# Minibinder mutants against a Roseivirga response regulator

The target is a two-component system response regulator from Roseivirga.

Target sequence: MRCIIIEDERPAQEVLKEFIGQCPALELKGVYANAMEAQSMLNSGKVDLLFLDINLPLISGIELLKSIKNPPQVIITTAYPEYAIEGFNLDVTDYLLKPFSFSRFLKATNKALKQFQNETVETITKPAKEKEYSIILNIDKVLHKLSPNDVLYLSSDRDYVEFHTTQRKYVMVGALRKWEIELPKTSFVRIHKSHIVNIRSVDQVIGNQVKVRGQILPIGRKYKPEFLKAFGKPS

Starting binder sequence: PSDEAIAKEFFFYSMYLLAGLMTEEQFFQKIAGFKDKPVTKADARRLLARAEAQKARGEYAGEPQHPKLMEAIKRVIQ

Predicted starting complex, target first:
């Protein structure tokens, strides 16, 4: 795989170069301090894997990746999980929290290699859409990777949004509208000024209410037509 | 040097140690001027907690440099 690095800190570049140099399957094509310097190489179609430092001006790098027809596989590196990466609908291969070991680097790059080989071998048996999408929450400098299937519903309480999942409740600062925009509309629909529900987690619809794993959530009148349209669709 | 500059240097030397690009002796030589500062100890505690969580998840299983980093960080904390 032909790979590039976008990283502005020389010591971090040196670690990645050392690890890439130990991997015969990887060929380093360039090292760039920012996304603008990498733009020509990314648009060339000659990049299979990108190591992207999320501590850079994140918005420009993310917008650049979204603009590429055939984007490379992306491994994000970060020193600080508290950066606002939640709600970005990026299909990234892995996240490497700095400092990372060579073993952890190999795990991430082997995942990229497996996906790269699978792209040349058509496979119908994979539910690729569900496995390619992840929700990333940054809470108290800890990154939490969630499968959409594990998220049951969201609730808002003034300045906070609650993610109700199969495992636990996550609470973070933010607005429900952000998540209404960012979450996959194939799975998540806003049902109330205070609630977004995962359609797959809805057990019953009873009048103007939904039942989600034993919890009852109201459906606002304004939101009911769109909810019923989404709930009636096969997934 | 500022607390930010110290934290950045400590973090980079920790990266080098974990990558095998620096020995434990070289690591302590490089941090000697700031290893006892509160910012360095705070960062060391943060990295230790991170490394312990990674160990509990099995994310570094069999990696010889990860125990070396944890041991070095514990020495910085003390």
């Amino acid at each position: 795989m032909r790979c590039i690095i976008i990283e502005d800190e020389r010591p971090a570049q040196e670690v990645l170069k050392e690890f890439i140099g130990q991997c015969p399957a990887l060929e380093l094509k360039g090292v760039y301090a920012n996304a603008m310097e990498a733009q020509s190489m990314l648009n060339s179609g000659k990049v299979d894997l990108l190591f992207l430092d999320i501590n850079l001006p994140l918005i420009s790098g993310i917008e650049l990746l979204k603009s590429i027809k055939n984007p490379p596989q992306v491994i994000i590196t970060t020193a600080y999980p508290e950066y606002a990466i939640e709600g970005f609908n990026l299909d990234v291969t892995d996240y490497l929290l700095k400092p990372f070991s060579f073993s952890r680097f190999l795990k991430a790059t082997n995942k990229a290699l497996k996906q790269f080989q699978n792209e040349t071998v058509e496979t119908i048996t994979k539910p690729a859409k569900e496995k390619e999408y992840s929700i990333i929450l940054n809470i108290d400098k800890v990154l939490h990777k969630l499968s959409p299937n594990d998220v049951l519903y969201l609730s808002s309480d003034r300045d906070y949004v609650e993610f109700h999942t199969t495992q636990r409740k996550y609470v973070m600062v933010g607005a429900l509208r952000k998540w209404e925009i960012e979450l996959p509309k194939t799975s998540f629909v806003r049902i109330h000024k205070s609630h977004i529900v995962n359609i797959r987690s809805v057990d019953q619809v009873i009048g103007n209410q939904v039942k989600v794993r034993g919890q009852i959530l109201p459906i606002g009148r304004k939101y009911k037509p769109e909810f019923l349209k989404a709930f009636g669709k096969p997934s | 040097p500022s607390d930010e500059a110290i934290a950045k240097e400590f973090f980079f030397y920790s990266m080098y140690l974990l990558a095998g690009l620096m020995t434990e002796e070289q690591f302590f030589q490089k941090i000697a001027g700031f290893k006892d500062k509160p910012v360095t100890k705070a960062d060391a505690r943060r990295l230790l907690a991170r490394a312990e969580a990674q160990k509990a998840r099995g994310e570094y299983a069999g990696e010889p440099q990860h125990p070396k980093l944890m041991e070095a960080i514990k020495r910085v904390i003390q």

All structures and binding outcomes described here are computed, not measured.

## Along the target's L97–S101 stretch

In binder helix 3, R50 rests against target L97 and hydrogen-bonds to the backbone of target A79 and K98. What does R50Q do?

The modelled interaction is about as strong as before, so the starting design remains the incumbent, the best design so far and the base for each new mutant. Glutamine keeps the L97 contact and the K98 bond but loses the A79 bond, which therefore seems dispensable.

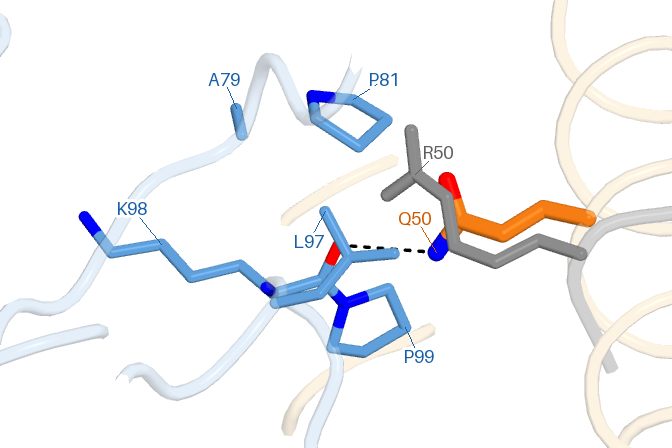
R50Q, with the old side chain gray, the new one orange, and target A79, P81, L97, K98 and P99 blue. Only one of the repeated predictions is pictured each time, with dashes for its possible hydrogen bonds; the text follows the consensus of the predictions, so the two can differ.

Binder S14, in helix 1, only grazes target P99. How does S14L fare?

The mutant is far less likely to bind, by the model, and is set aside. It has no reliably predicted position on the target. Leucine may be too bulky for this spot, though there are no contacts to confirm it.

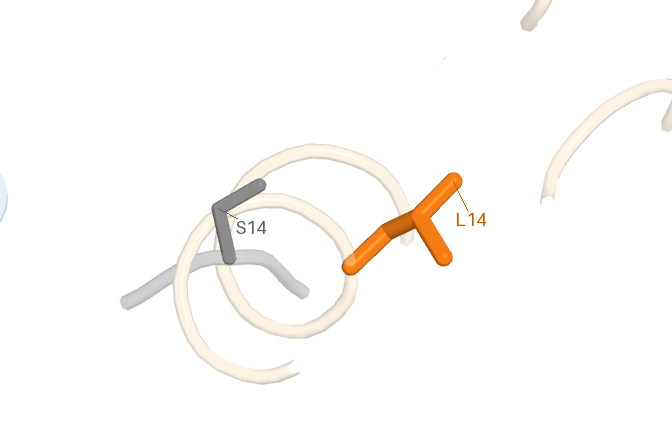
S14L, with no target residue near enough to be drawn.

Binder L18, a turn further along, lies against target P99, F100 and S101. What follows from L18S?

The modelled interface deteriorates sharply, and the incumbent stays. No trustworthy arrangement of the complex emerges. A small, polar serine probably cannot cover the proline and phenylalanine of this target loop.

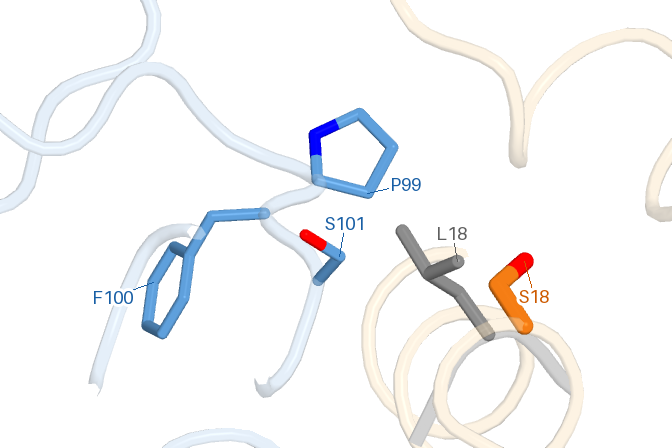
L18S beside target P99, F100 and S101.

What if the same leucine, on target P99, F100 and S101, undergoes L18M?

The modelled interaction gets stronger, and L18M is carried forward. Methionine touches the same residues. Binder M15 trades target V15 for K98, binder Y60 gains target R104, and binder E63 loses a bond to the backbone of target S103. A flexible nonpolar chain may preserve coverage while letting the binder settle differently.

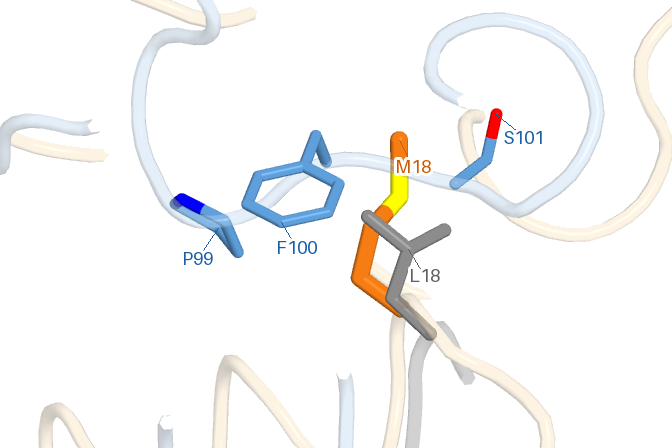
L18M beside target P99, F100 and S101.

## The early turns of helix 1

Binder K8 forms a salt bridge with target E9. What is the effect of K8R?

The mutant is about as likely to bind, by the model, and lysine is retained. Arginine keeps the positive charge but only brushes E9, suggesting that the bridge contributes little.

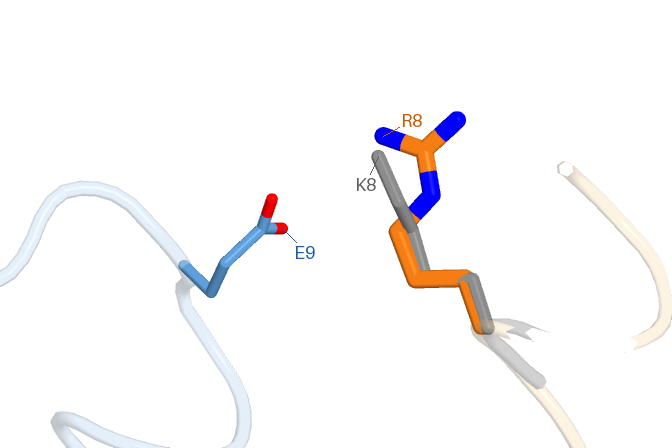
K8R near target E9.

Binder F11 sits against target A79, K98 and P99, while binder R50 meets target L97 and the A79 and K98 backbone. How does F11Q/R50Y compare with the incumbent?

The modelled interaction gets much weaker, and neither mutation is kept. The binder cannot be placed with confidence. Losing a nonpolar ring at 11, adding a bulky one at 50, or both could be responsible.

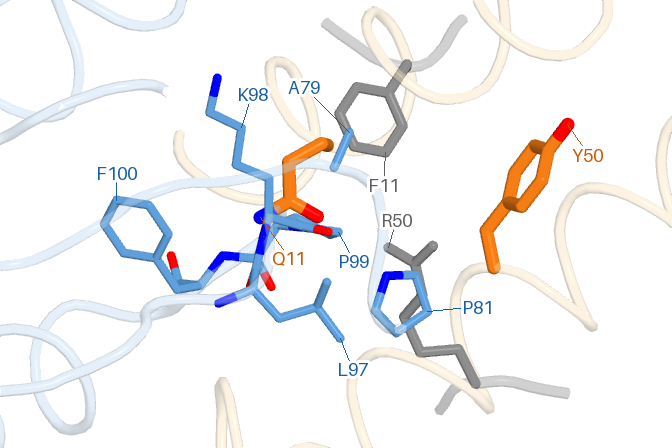
F11Q/R50Y laid onto the earlier design's pose, with target A79, P81 and L97 through F100.

Binder F12 leans on target E9 and P11. What happens with F12G?

The modelled interface improves, and F12G joins L18M in the incumbent. Glycine hardly reaches target P11, but binder Y16 now lies against target E14. Perhaps the ring hindered the helix's seating or was a poor neighbour for charged E9. A side chain can touch the target without helping.

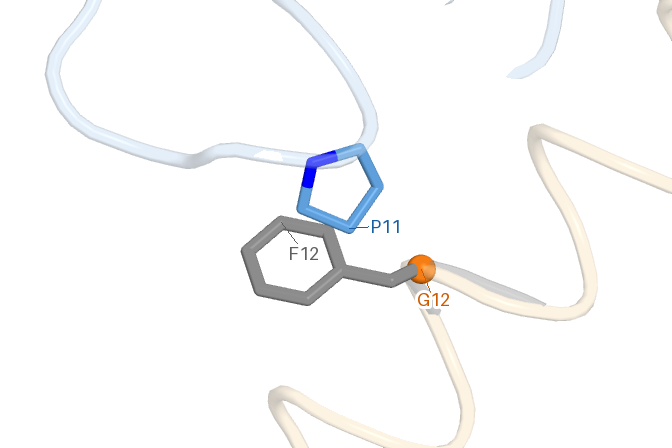
F12G near target P11, with the old binder laid onto the new pose.

## Helix 3 and the target strand

Binder R50 still contacts target L97 and bonds to the backbone of target A79 and K98. Where does R50N leave the design?

It is less likely to bind, by the model, so arginine stays. Asparagine touches L97, as binder Q54 now does, but both backbone bonds disappear. Since glutamine kept the K98 bond and was tolerated, asparagine is probably just too short.

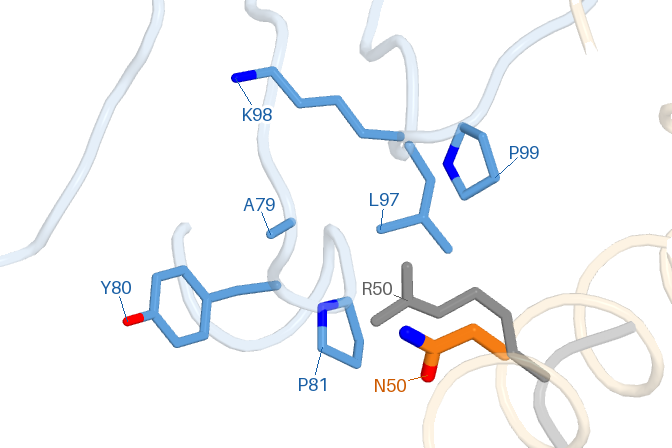
R50N with target A79, Y80, P81, L97, K98 and P99.

Binder F11 covers target A79, K98 and P99, and binder R50 spans target A79, L97 and K98. What comes of F11Y/R50D?

The modelled interface deteriorates greatly, and the pair is dropped. Tyrosine retains only A79, aspartate merely skims L97, and the bridge from binder K8 to target E9 is lost. Aspartate's side chain cannot donate hydrogen bonds to backbone carbonyls, and tyrosine's hydroxyl may fit poorly, but their effects cannot be separated.

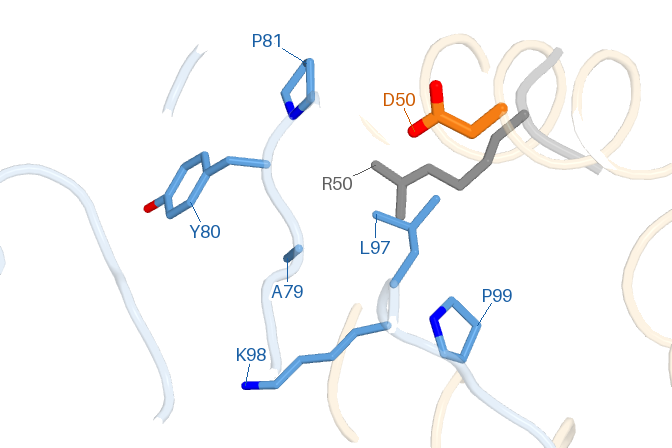
R50D with target A79, Y80, P81, L97, K98 and P99.

Binder Q54 makes only glancing contact with target L97. How does Q54M turn out?

The modelled interaction gets weaker, leaving the incumbent in place. Methionine does settle against L97, but binder Y60 loses target R104. The local gain may come at the cost of a shift elsewhere.

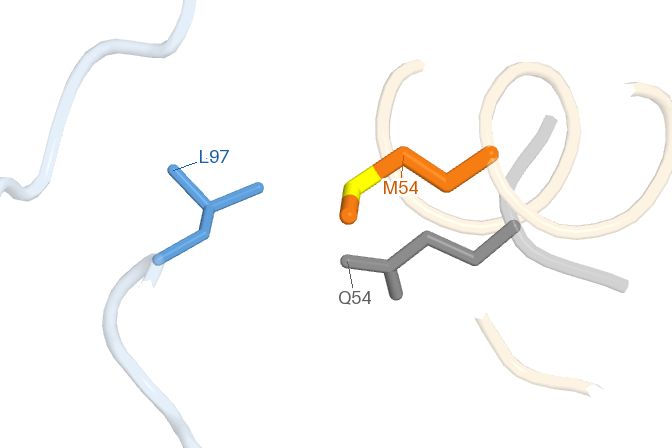
Q54M beside target L97.

## The binder loop and the contacting helices

In a binder loop, E63 hydrogen-bonds to target S101 and S103. What does E63Y bring?

The mutant is much less likely to bind, by the model, and is discarded. Tyrosine rests on S101 without either bond. Binder F11 leaves target K98 and P99 and gains Y80, binder K8 switches from target E9 to D8, and binder S14 meets target P99. Replacing the carboxylate with a large ring seems to disturb the whole fit.

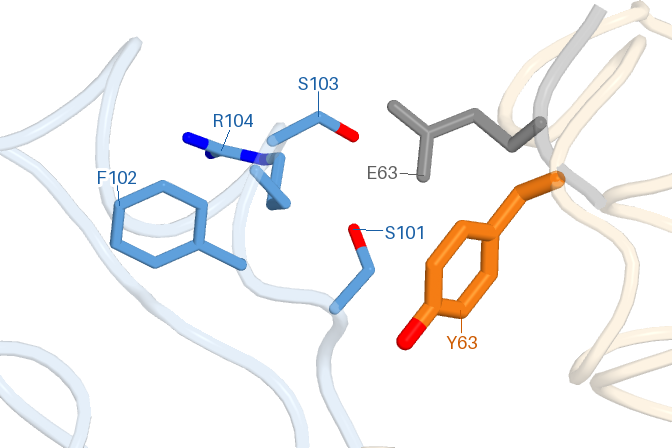
E63Y with target S101, F102, S103 and R104.

Binder F11 contacts target A79, K98 and P99, whereas binder R57, in helix 3, has no lasting target partner. What is the result of F11V/R57K?

The modelled interface deteriorates, and neither mutation is adopted. Valine keeps A79 and K98 but misses P99, and lysine also finds no steady partner. Binder S14 picks up target P99, binder R46 reaches target Y80 and the A79 backbone, and binder Y60 loses target R104. Valine's smaller size is a plausible cause, though R57K may contribute.

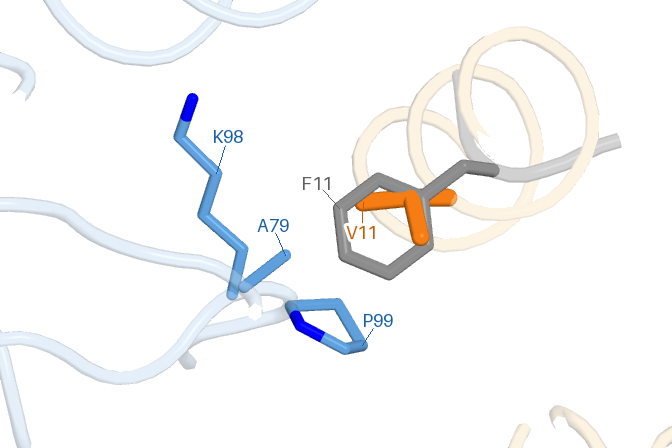
F11V with target A79, K98 and P99.

Binder R50 engages target A79, L97 and K98, and binder E63 bonds to target S101 and S103. How does R50Q/E63D perform?

The mutant is more likely to bind, by the model, and becomes the incumbent. Glutamine holds L97 and the K98 backbone, while aspartate keeps the bonds to both serines. R50Q alone was neutral earlier, hinting that the shorter acid helps, perhaps by bonding with less flexibility. However, E63D is not tested alone, so the gain belongs to the pair.

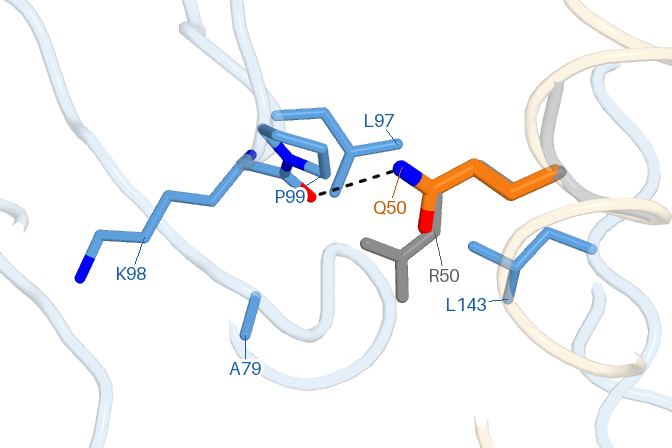
R50Q with target A79, L97, K98, P99 and L143, the old binder laid onto the new pose.

## The later turns of helix 1

Binder M15 nestles among target A12, V15, K98 and P99, and binder A19 faces target V15 and F19. What does M15I/A19M do?

The modelled interaction gets far weaker, and both mutations are left behind. No dependable binding geometry is predicted. Branched isoleucine may fit poorly where methionine lay, or the larger residue at 19 may crowd the target helix.

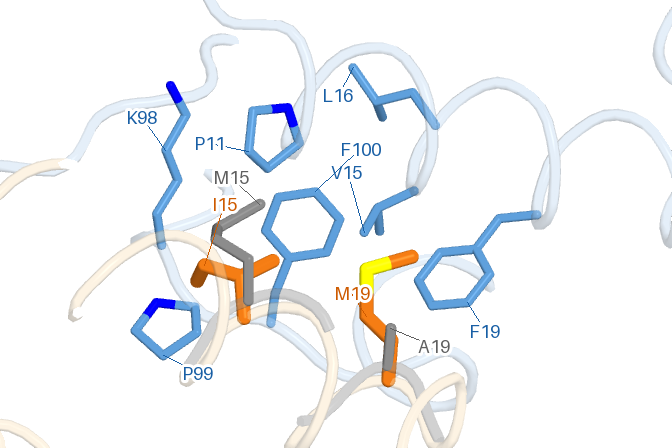
M15I/A19M laid onto the earlier design's pose, with target residues including V15, F19, K98 and P99.

Binder S14 still lies just within reach of target P99. What about S14T?

The modelled interface holds level, and serine stays. Threonine touches P99 just as lightly. Taken with S14L, this suggests that the position accepts a small side chain but little more.

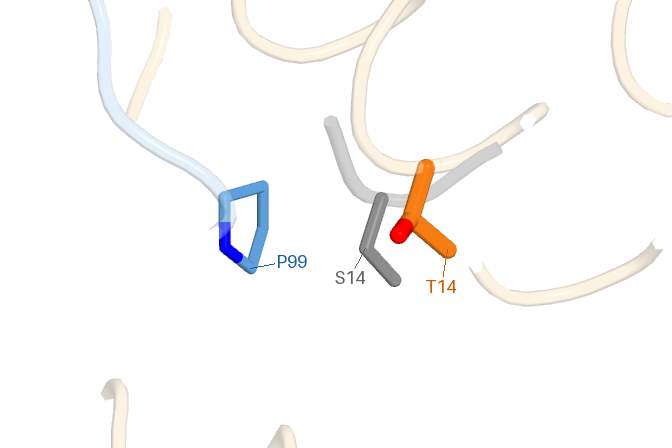
S14T near target P99.

Binder A19 sets its methyl group against target V15 and F19. How does the design respond to A19K?

It is far less likely to bind, by the model, so alanine remains. The prediction yields no convincing placement. A long, charged side chain probably suits neither the space nor the nonpolar surface here.

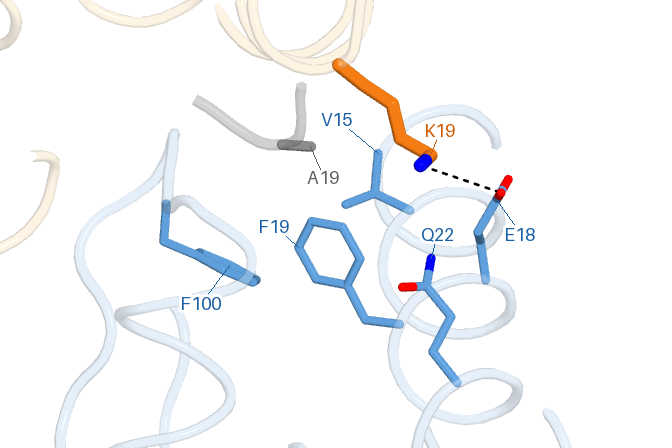
A19K with target V15, E18, F19, Q22 and F100.

## Polar contacts with the target's serines and E9

Binder D63 hydrogen-bonds to target S101 and S103. What changes with D63S?

The modelled interaction gets weaker, and aspartate is kept. Serine scarcely reaches either partner, and a salt bridge from binder E59 to target R104 is lost. Polarity alone seems insufficient without a carboxylate's reach and paired oxygens.

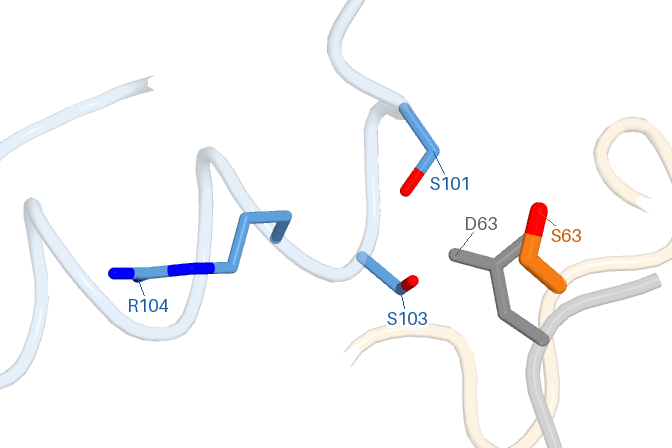
D63S with target S101, S103 and R104.

Binder K8, in helix 1, pairs its charge with target E9. What is the outcome of K8A?

The modelled interaction is essentially unchanged in strength, and the incumbent stands. Alanine makes no persistent target contact. As with K8R, the salt bridge appears optional.

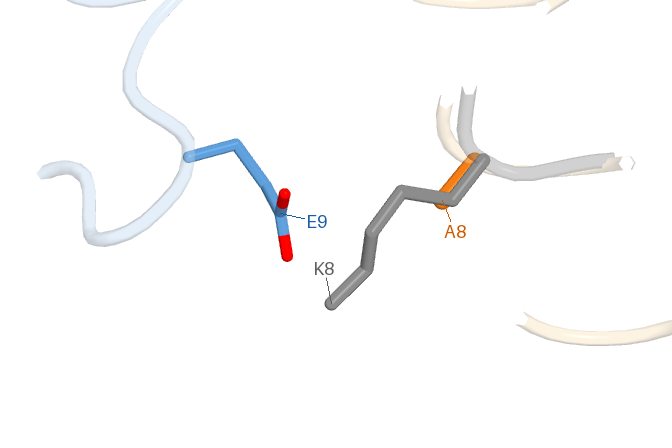
K8A near target E9.

## What this target wants from a binder

The best design overall carries F12G/L18M/R50Q/E63D and is far more likely to bind, by the model, than the start.

Final binder sequence: PSDEAIAKEFFGYSMYLMAGLMTEEQFFQKIAGFKDKPVTKADARRLLAQAEAQKARGEYAGDPQHPKLMEAIKRVIQ

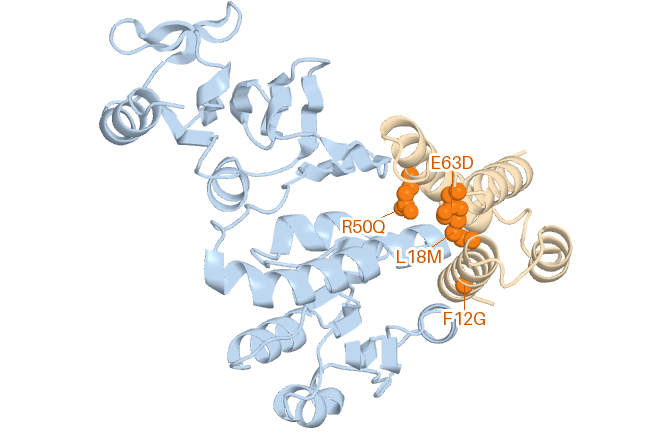
The whole final complex, with the target pale blue, the binder pale orange and side chains that differ from the start as orange spheres.

The predictions favor a largely nonpolar face on binder helix 1. Binder F11, M15 and M18 surround target P99, with methionine preferred to leucine at 18. Binder A19, Y16 and nearby L21 cover the target helix around V15, and Y16 also bonds to target E14, although Y16 and L21 are never varied. Small residues are favored alongside the large ones: glycine at binder position 12, serine or threonine at 14, and alanine at 19.

Among polar contacts, the predictions favor a donor at binder position 50 long enough to reach the target's K98 backbone, either glutamine or arginine. At binder position 63 they favor an acid that bonds to target S101 and S103, with aspartate in the best design. Binder E59 and Y60 engage target R104, contacts that several poorer mutants lose, whereas the salt bridge from binder K8 matters little.

The predictions disfavor leucine at binder position 14, serine at 18, lysine at 19, asparagine at 50, methionine at 54, and tyrosine or serine at 63. Every mutant replacing binder F11 or M15 also fares worse, though always alongside a second mutation, so keeping both is the cautious choice.